The target is a MoaD family protein.

Target sequence: MRVKVKLFAIFQELAGKKQVTVSAADVRGLLQKLTTQYGELEGRFFEDSEGRELRGGINIMVNGRNIRFLDGLDTRLKDDDLVAIFPPVGGG

Starting minibinder sequence: NDLDDPDANVETAELSDFIRIRSILQHLLKNLELLTPRTLMRIFRRFEAYVWVVVRSEDDDVDPEITRTRMEAFHLFEQLFPILAQ

Predicted starting complex, target first:
Amino acid sequence: MRVKVKLFAIFQELAGKKQVTVSAADVRGLLQKLTTQYGELEGRFFEDSEGRELRGGINIMVNGRNIRFLDGLDTRLKDDDLVAIFPPVGGG
Amino acid sequence: NDLDDPDANVETAELSDFIRIRSILQHLLKNLELLTPRTLMRIFRRFEAYVWVVVRSEDDDVDPEITRTRMEAFHLFEQLFPILAQ
């Protein structure tokens, strides 16, 4: 599924892009592809190396809904979905 | 009694409205027994709408003041998440 991903703040800086198109079936796969394509994102999304749990402070929205109220990292994606990824704000 | 009329305010929401809602949420977090799950969800949807305005914008979110204020909404999301995820 080809989706549009908007990266904000430090994620935008680390990737060098505000927006990218990515093919993924779910949010976990999307994040894993982003870390593969943009090495500076490695280790920034997941608490563990296996991608089981999203790091605290990160917010991900799919078409205006936070994935915490969908299926989390297993949230399925459709063609032309808009995904927004926001990092923790501030130094903390 | 318009305790839960979030839709009337979300479409016209501006930066000042977000600041007021943020202050109310910070106060209510100190008195969580006053919050019902339904009320919390309605407040959460207002924050989602504010944030989604930024996502839909193709330009001009480079203004540091506006960007910083909207990013503060994500900090309030984090404070609300343990409550909403029950």

All structures and binding outcomes here are computational predictions, and none has been measured.

## Trial 1: Pro82

Is predicted binding lower or higher after the binder mutation p.Pro82Ser? Neither; it is essentially the same. In helix 3, neither proline nor serine at this position keeps hold of the target, which may explain the tolerance. The starting design remains the running best.

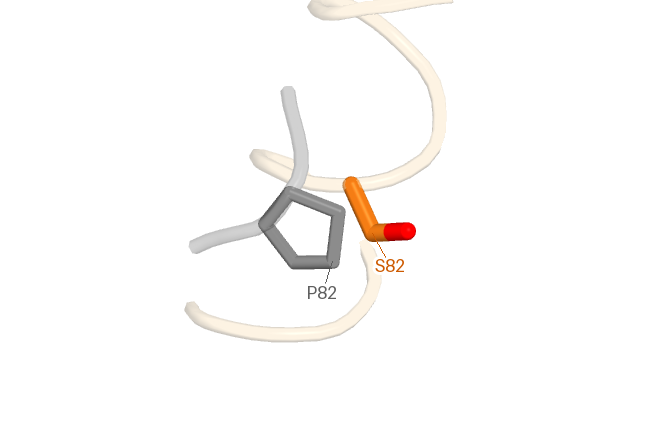
Close-up of p.Pro82Ser, with the old side chain gray and the new one orange; target residues, otherwise blue, are too distant to appear. In every panel, a dashed line is a polar contact in that particular model; some don't hold up in repeat predictions, and the text doesn't count them.

## Trial 2: Phe74

Does p.Phe74Leu damage binding? It does; modelled binding suffers. Binder Phe74, in helix 3, rests against target Asn59 and Phe86, whereas the leucine variant cannot be placed reliably. Leucine is still hydrophobic, so the ring's size and flat shape probably matter. Phe74 stays.

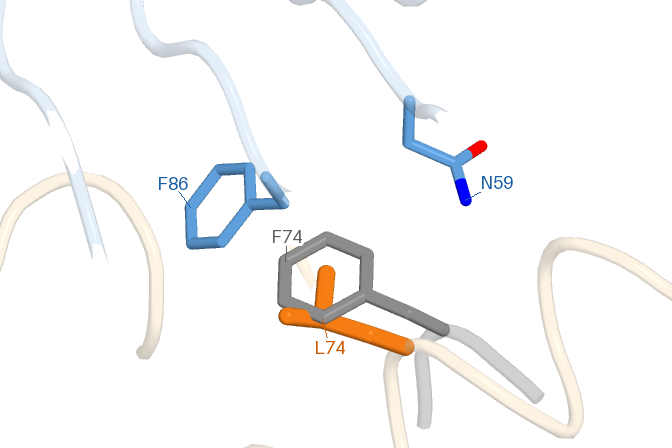
p.Phe74Leu overlaid on the earlier design's pose, with target Asn59 and Phe86.

## Trial 3: Asp61

Is p.Asp61Ala a good idea or a bad one? A bad one; predicted binding drops, and the mutation is discarded. Asp61 sits in a binder loop with no lasting target contact, yet alanine leaves the binding arrangement uncertain. The contacts do not explain this loss.

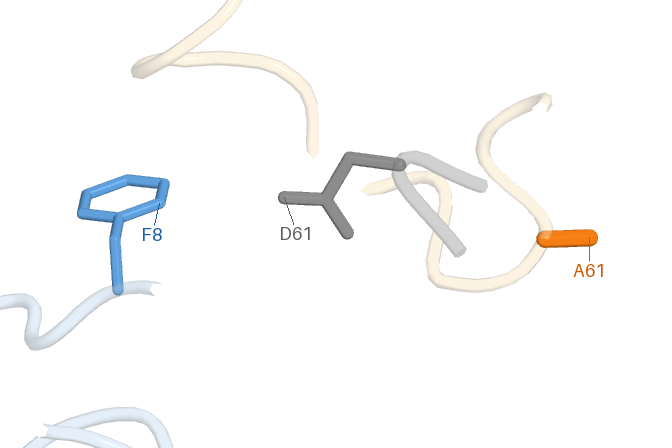
p.Asp61Ala superimposed on the earlier design's pose, near target Phe8.

## Trial 4: Arg56

Is p.Arg56Glu predicted to improve on the running best? No, it is a step backward. Binder Arg56, at the end of helix 2, only grazes target Lys6. Glutamate might seem a natural partner for that lysine, but the variant has no dependable placement, so the cause is unclear. Arginine is retained.

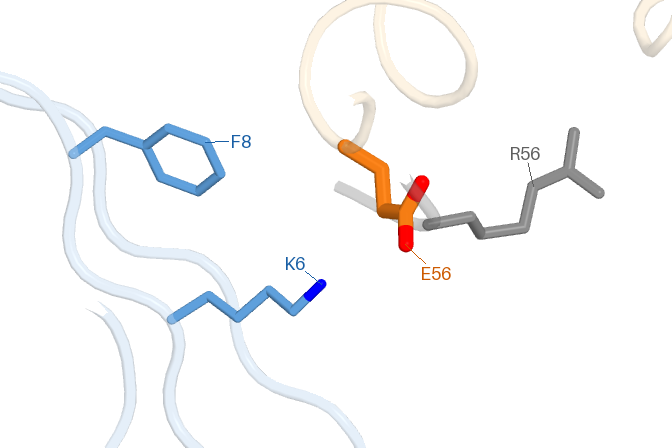
p.Arg56Glu laid onto the earlier design's pose, with target Lys6 and Phe8.

## Trial 5: Ser57 and Thr67

Is computed binding lower or higher after p.Ser57Pro + p.Thr67Val? Lower, so both mutations are dropped. Binder Ser57, in the loop, makes a backbone hydrogen bond to target Lys6, while binder Thr67, in helix 3, has no regular target partner. How the double mutant docks is uncertain, and neither mutation can be blamed individually.

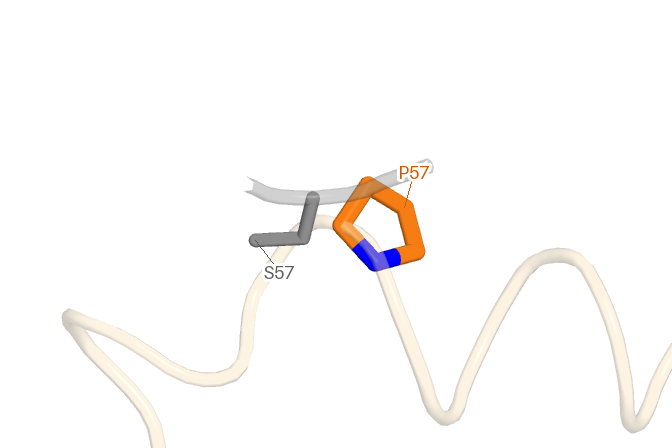
p.Ser57Pro overlaid on the earlier design's pose, with no target residue near enough to draw.

## Trial 6: Phe77 and Glu78

Does p.Phe77Leu + p.Glu78Ser harm binding? It doesn't; predicted binding is stable. In binder helix 3, Leu77 loses the phenylalanine's contact with target Asn59. Ser78 hydrogen-bonds to that same asparagine, replacing the glutamate's packing against target Gly57. The gains and losses may cancel, and the running best is unchanged.

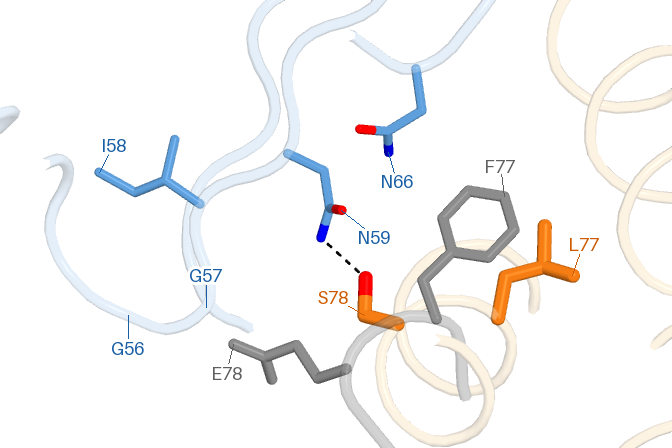
p.Phe77Leu + p.Glu78Ser among target residues including Gly57 and Asn59.

## Trial 7: Glutamine at 45

How about p.Arg45Gln: good or bad for binding? Bad; predicted binding falls. Binder Arg45, in helix 2, lies near target Arg65, so a neutral side chain could in principle ease repulsion. Instead, the variant finds no convincing position on the target, which the contacts cannot account for. Arg45 stays.

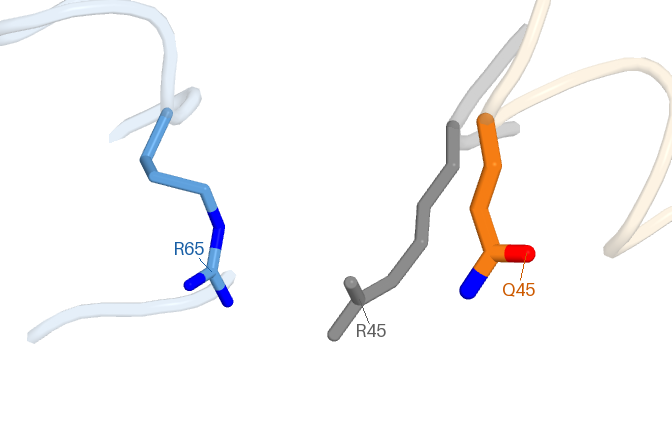
p.Arg45Gln beside target Arg65.

## Trial 8: Phe44

Is p.Phe44Ala expected to beat the running best? No, they are roughly equal, and it is not adopted. Binder Phe44, in helix 2, leans on target Phe69, and the much shorter alanine loses that contact. This aromatic pairing apparently contributes little here.

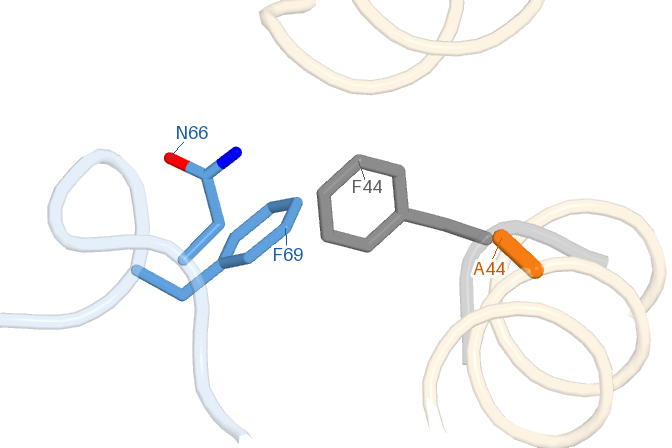
p.Phe44Ala with target Asn66 and Phe69.

## Trial 9: Tryptophan at 45

Does p.Arg45Trp leave modelled binding lower or higher? Lower, and it is set aside. A large neutral ring replaces the binder's positive charge near target Arg65, but the complex is no longer predicted with confidence. Extra hydrophobic surface seems no substitute for this helix 2 arginine.

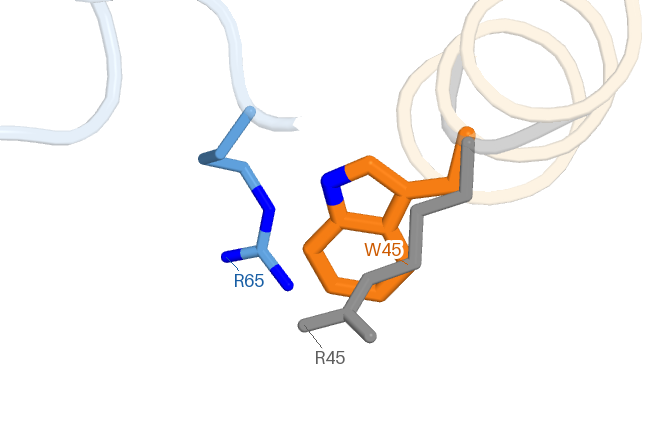
p.Arg45Trp next to target Arg65.

## Trial 10: Tyrosine at 45

Does p.Arg45Tyr hurt binding? It does; predicted binding weakens. Tyrosine could offer target Arg65 a ring to stack against, yet this variant's placement is also unreliable. Since glutamine, tryptophan and tyrosine all fare worse, binder Arg45 may have a role its contacts do not reveal. It is kept.

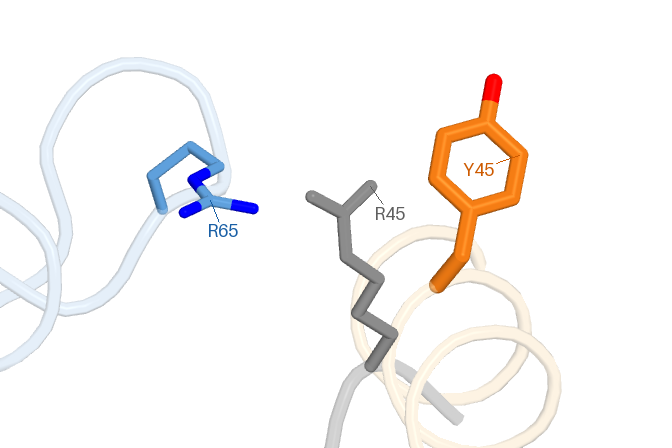
p.Arg45Tyr alongside target Arg65.

## Trial 11: Phe81

Is p.Phe81Gln a good idea or a bad one? A good one; predicted affinity rises sharply, making this the running best.

In binder helix 3, Phe81 lies against target Arg68, which Gln81 only brushes. A polar amide may suit that charged neighbourhood better than a greasy ring. Elsewhere, binder Arg70 gains contact with target Phe86, while binder Val55, Phe77 and Leu84 lose touch with target Phe86, Asn59 and Phe69, respectively. These shifts do not fully explain so large a gain.

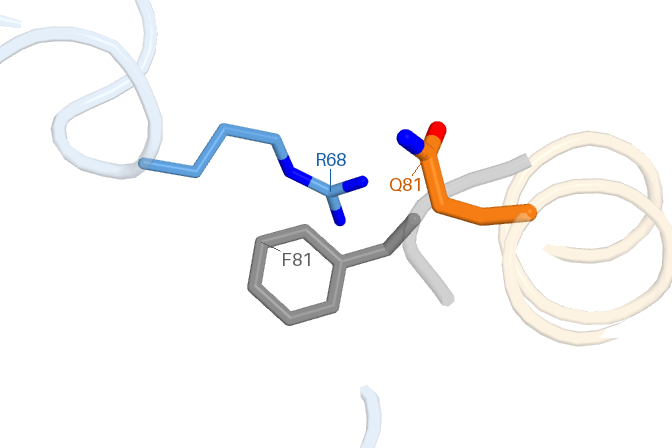
p.Phe81Gln with target Arg68.

## Trial 12: Glu72 and Phe74

Is p.Glu72Lys + p.Phe74Tyr a predicted improvement? No, it is a large step backward, and both mutations are discarded. In binder helix 3, Glu72 skims target Val89 and Phe74 presses against target Asn59 and Phe86. The variant has no trustworthy docked structure. Tyrosine's hydroxyl may fit poorly in a packed site, but the charge reversal at 72 could also be responsible.

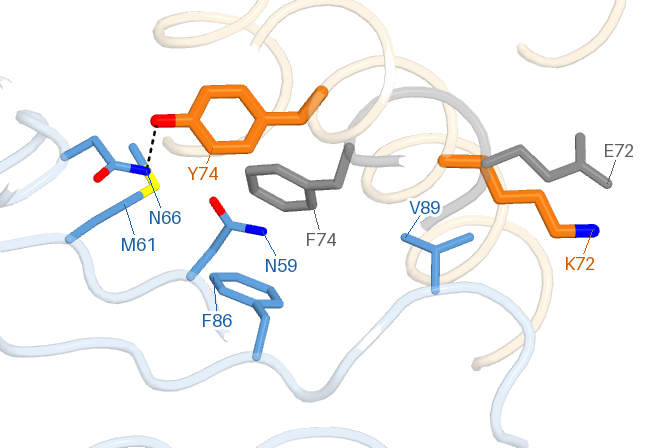
p.Glu72Lys + p.Phe74Tyr with target residues including Asn59, Phe86 and Val89.

## Trial 13: Arg70 and Glu78

Is predicted binding lower or higher after p.Arg70Ile + p.Glu78Asp? Much higher, and both helix 3 mutations join Gln81 in the running best.

Binder Ile70 keeps the arginine's contact with target Phe86, now with a wholly hydrophobic side chain. Where binder Glu78 only brushes target Gly57, Asn59 and Arg68, the shorter Asp78 forms a salt bridge with Arg68. Further along, binder Val55 regains target Phe86, binder Thr67 meets target Phe8, and binder Asp61 forms a salt bridge with target Lys18, although binder Trp52 loses target Met61. Better packing and charge pairing are both plausible causes, and neither mutation can claim the gain alone.

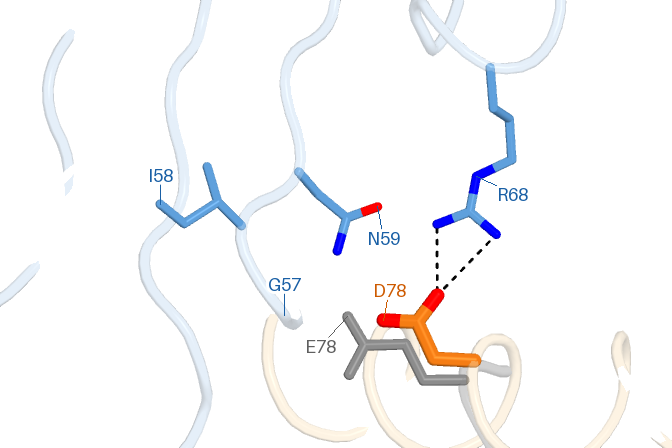
p.Glu78Asp with target Gly57, Ile58, Asn59 and Arg68.

## Trial 14: Glu48 and Asp78

Does p.Glu48Asp + p.Asp78Trp damage binding? It does; computed binding suffers, so the pair is dropped. Binder Glu48, in helix 2, touches target Met61, Arg65 and Phe69 and hydrogen-bonds to the backbone of Asn66. The shorter aspartate keeps only Met61. Binder Trp78 lies against target Asn59 and Arg68 and hydrogen-bonds to Asn59, but gives up the salt bridge. Lost reach at 48, lost charge at 78, or both could be the cause.

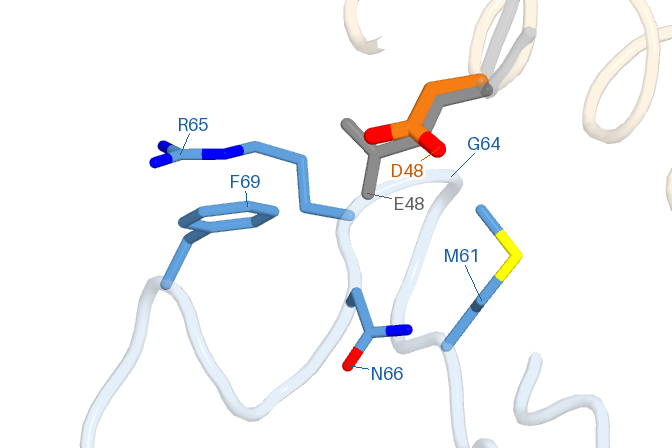
p.Glu48Asp with target residues including Met61, Arg65, Asn66 and Phe69.

## Trial 15: Proline at 57

What about p.Ser57Pro alone: good idea or bad? Neither, really. Predicted binding holds steady, and serine stays. The binder loop's hydrogen bond to target Lys6 survives, presumably because it uses the backbone. Nearby binder residues gain contacts, including a salt bridge from Glu58 to target Lys4. Binder Val55, however, loses target Leu82, Ala84 and Phe86, perhaps offsetting the gains.

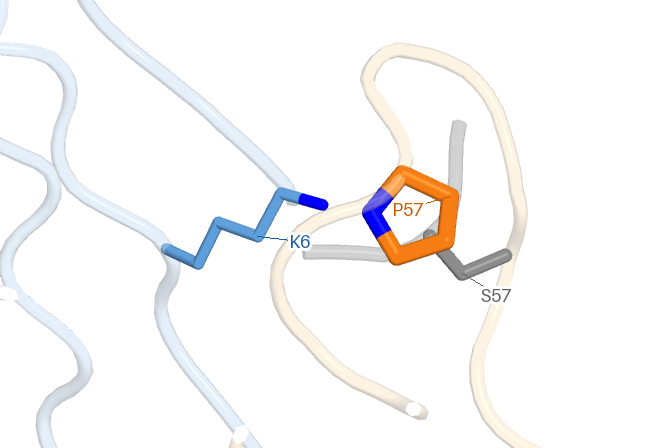
p.Ser57Pro beside target Lys6.

## Trial 16: Glu48 and Met71

Is p.Glu48Gln + p.Met71Asp predicted to outdo the running best? No, it falls far behind and is discarded. Binder Gln48 retains target Met61 and the hydrogen bond to Asn66, but loses Arg65 and Phe69. In helix 3, binder Met71 nestles among target Ala9, Phe86, Pro87 and Val89, whereas Asp71 reaches only Val89. A short, charged side chain is probably costly in that hydrophobic patch, though the two mutations' effects cannot be separated.

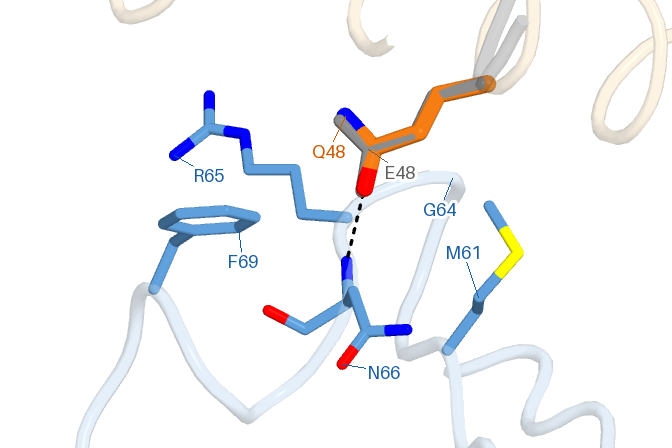
p.Glu48Gln with target residues including Met61, Arg65, Asn66 and Phe69.

## Trial 17: Thr67

Is modelled binding lower or higher after p.Thr67Val alone? Neither; it is about the same, so threonine stays. At this binder helix 3 position, both side chains sit against target Phe8. They share a similar branched shape, which suggests the hydroxyl is dispensable.

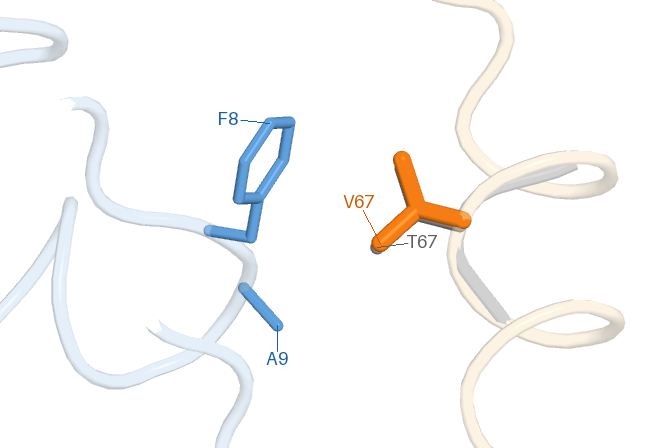
p.Thr67Val with target Phe8 and Ala9.

## Trial 18: Asparagine at 57

Does p.Ser57Asn impair binding? It doesn't; predicted binding is stable, and the running best stands. Like serine and proline, asparagine in this binder loop keeps the backbone hydrogen bond to target Lys6. Binder Glu58 again gains a salt bridge with target Lys4, without evident benefit.

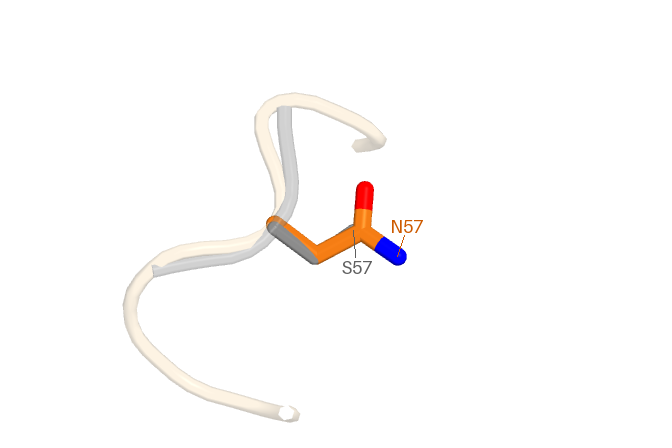
p.Ser57Asn, with no target residue close enough to show.

## The overall best design

The best design carries p.Arg70Ile + p.Glu78Asp + p.Phe81Gln. It is predicted to bind far better than the start, with a confidently modelled interface.

Final sequence: NDLDDPDANVETAELSDFIRIRSILQHLLKNLELLTPRTLMRIFRRFEAYVWVVVRSEDDDVDPEITRTIMEAFHLFDQLQPILAQ

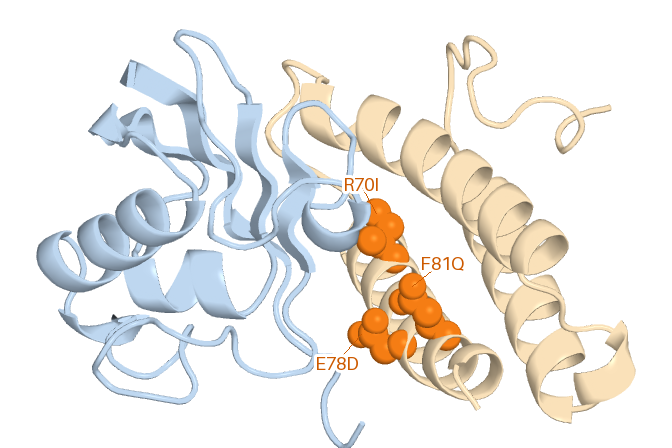
The whole final complex, with the target pale blue, the binder pale orange and side chains that differ from the start as orange spheres.

## What this target wants

The predictions favor a hydrophobic centre around target Phe86, covered by binder Val51, Val55, Ile70, Met71 and Phe74, with binder Trp52 against target Asn63, Gly64 and Leu82. Position 74 prefers phenylalanine to leucine. Paired mutations also suggest avoiding tyrosine there and keeping a long, nonpolar side chain at 71.

Around that centre, they favor well-placed polar groups. Target Arg68 takes a salt bridge from binder Asp78 and, in the final design, a hydrogen bond from binder Gln81. Binder Glu48 reaches the backbone of target Asn66, and binder Asp61 pairs with target Lys18. Binder position 57 holds target Lys6 through its backbone. Proline at 57 and valine at 67 are each tolerated in the final design, though together they set the starting design back.

The predictions argue against stripping the charge from binder Asp61 and, less directly, against shortening or neutralizing Glu48 or swapping Asp78 for a bulky ring. They also favor leaving binder Arg45 and Arg56 alone: although both sit near positive target residues, every replacement tried lowers predicted binding.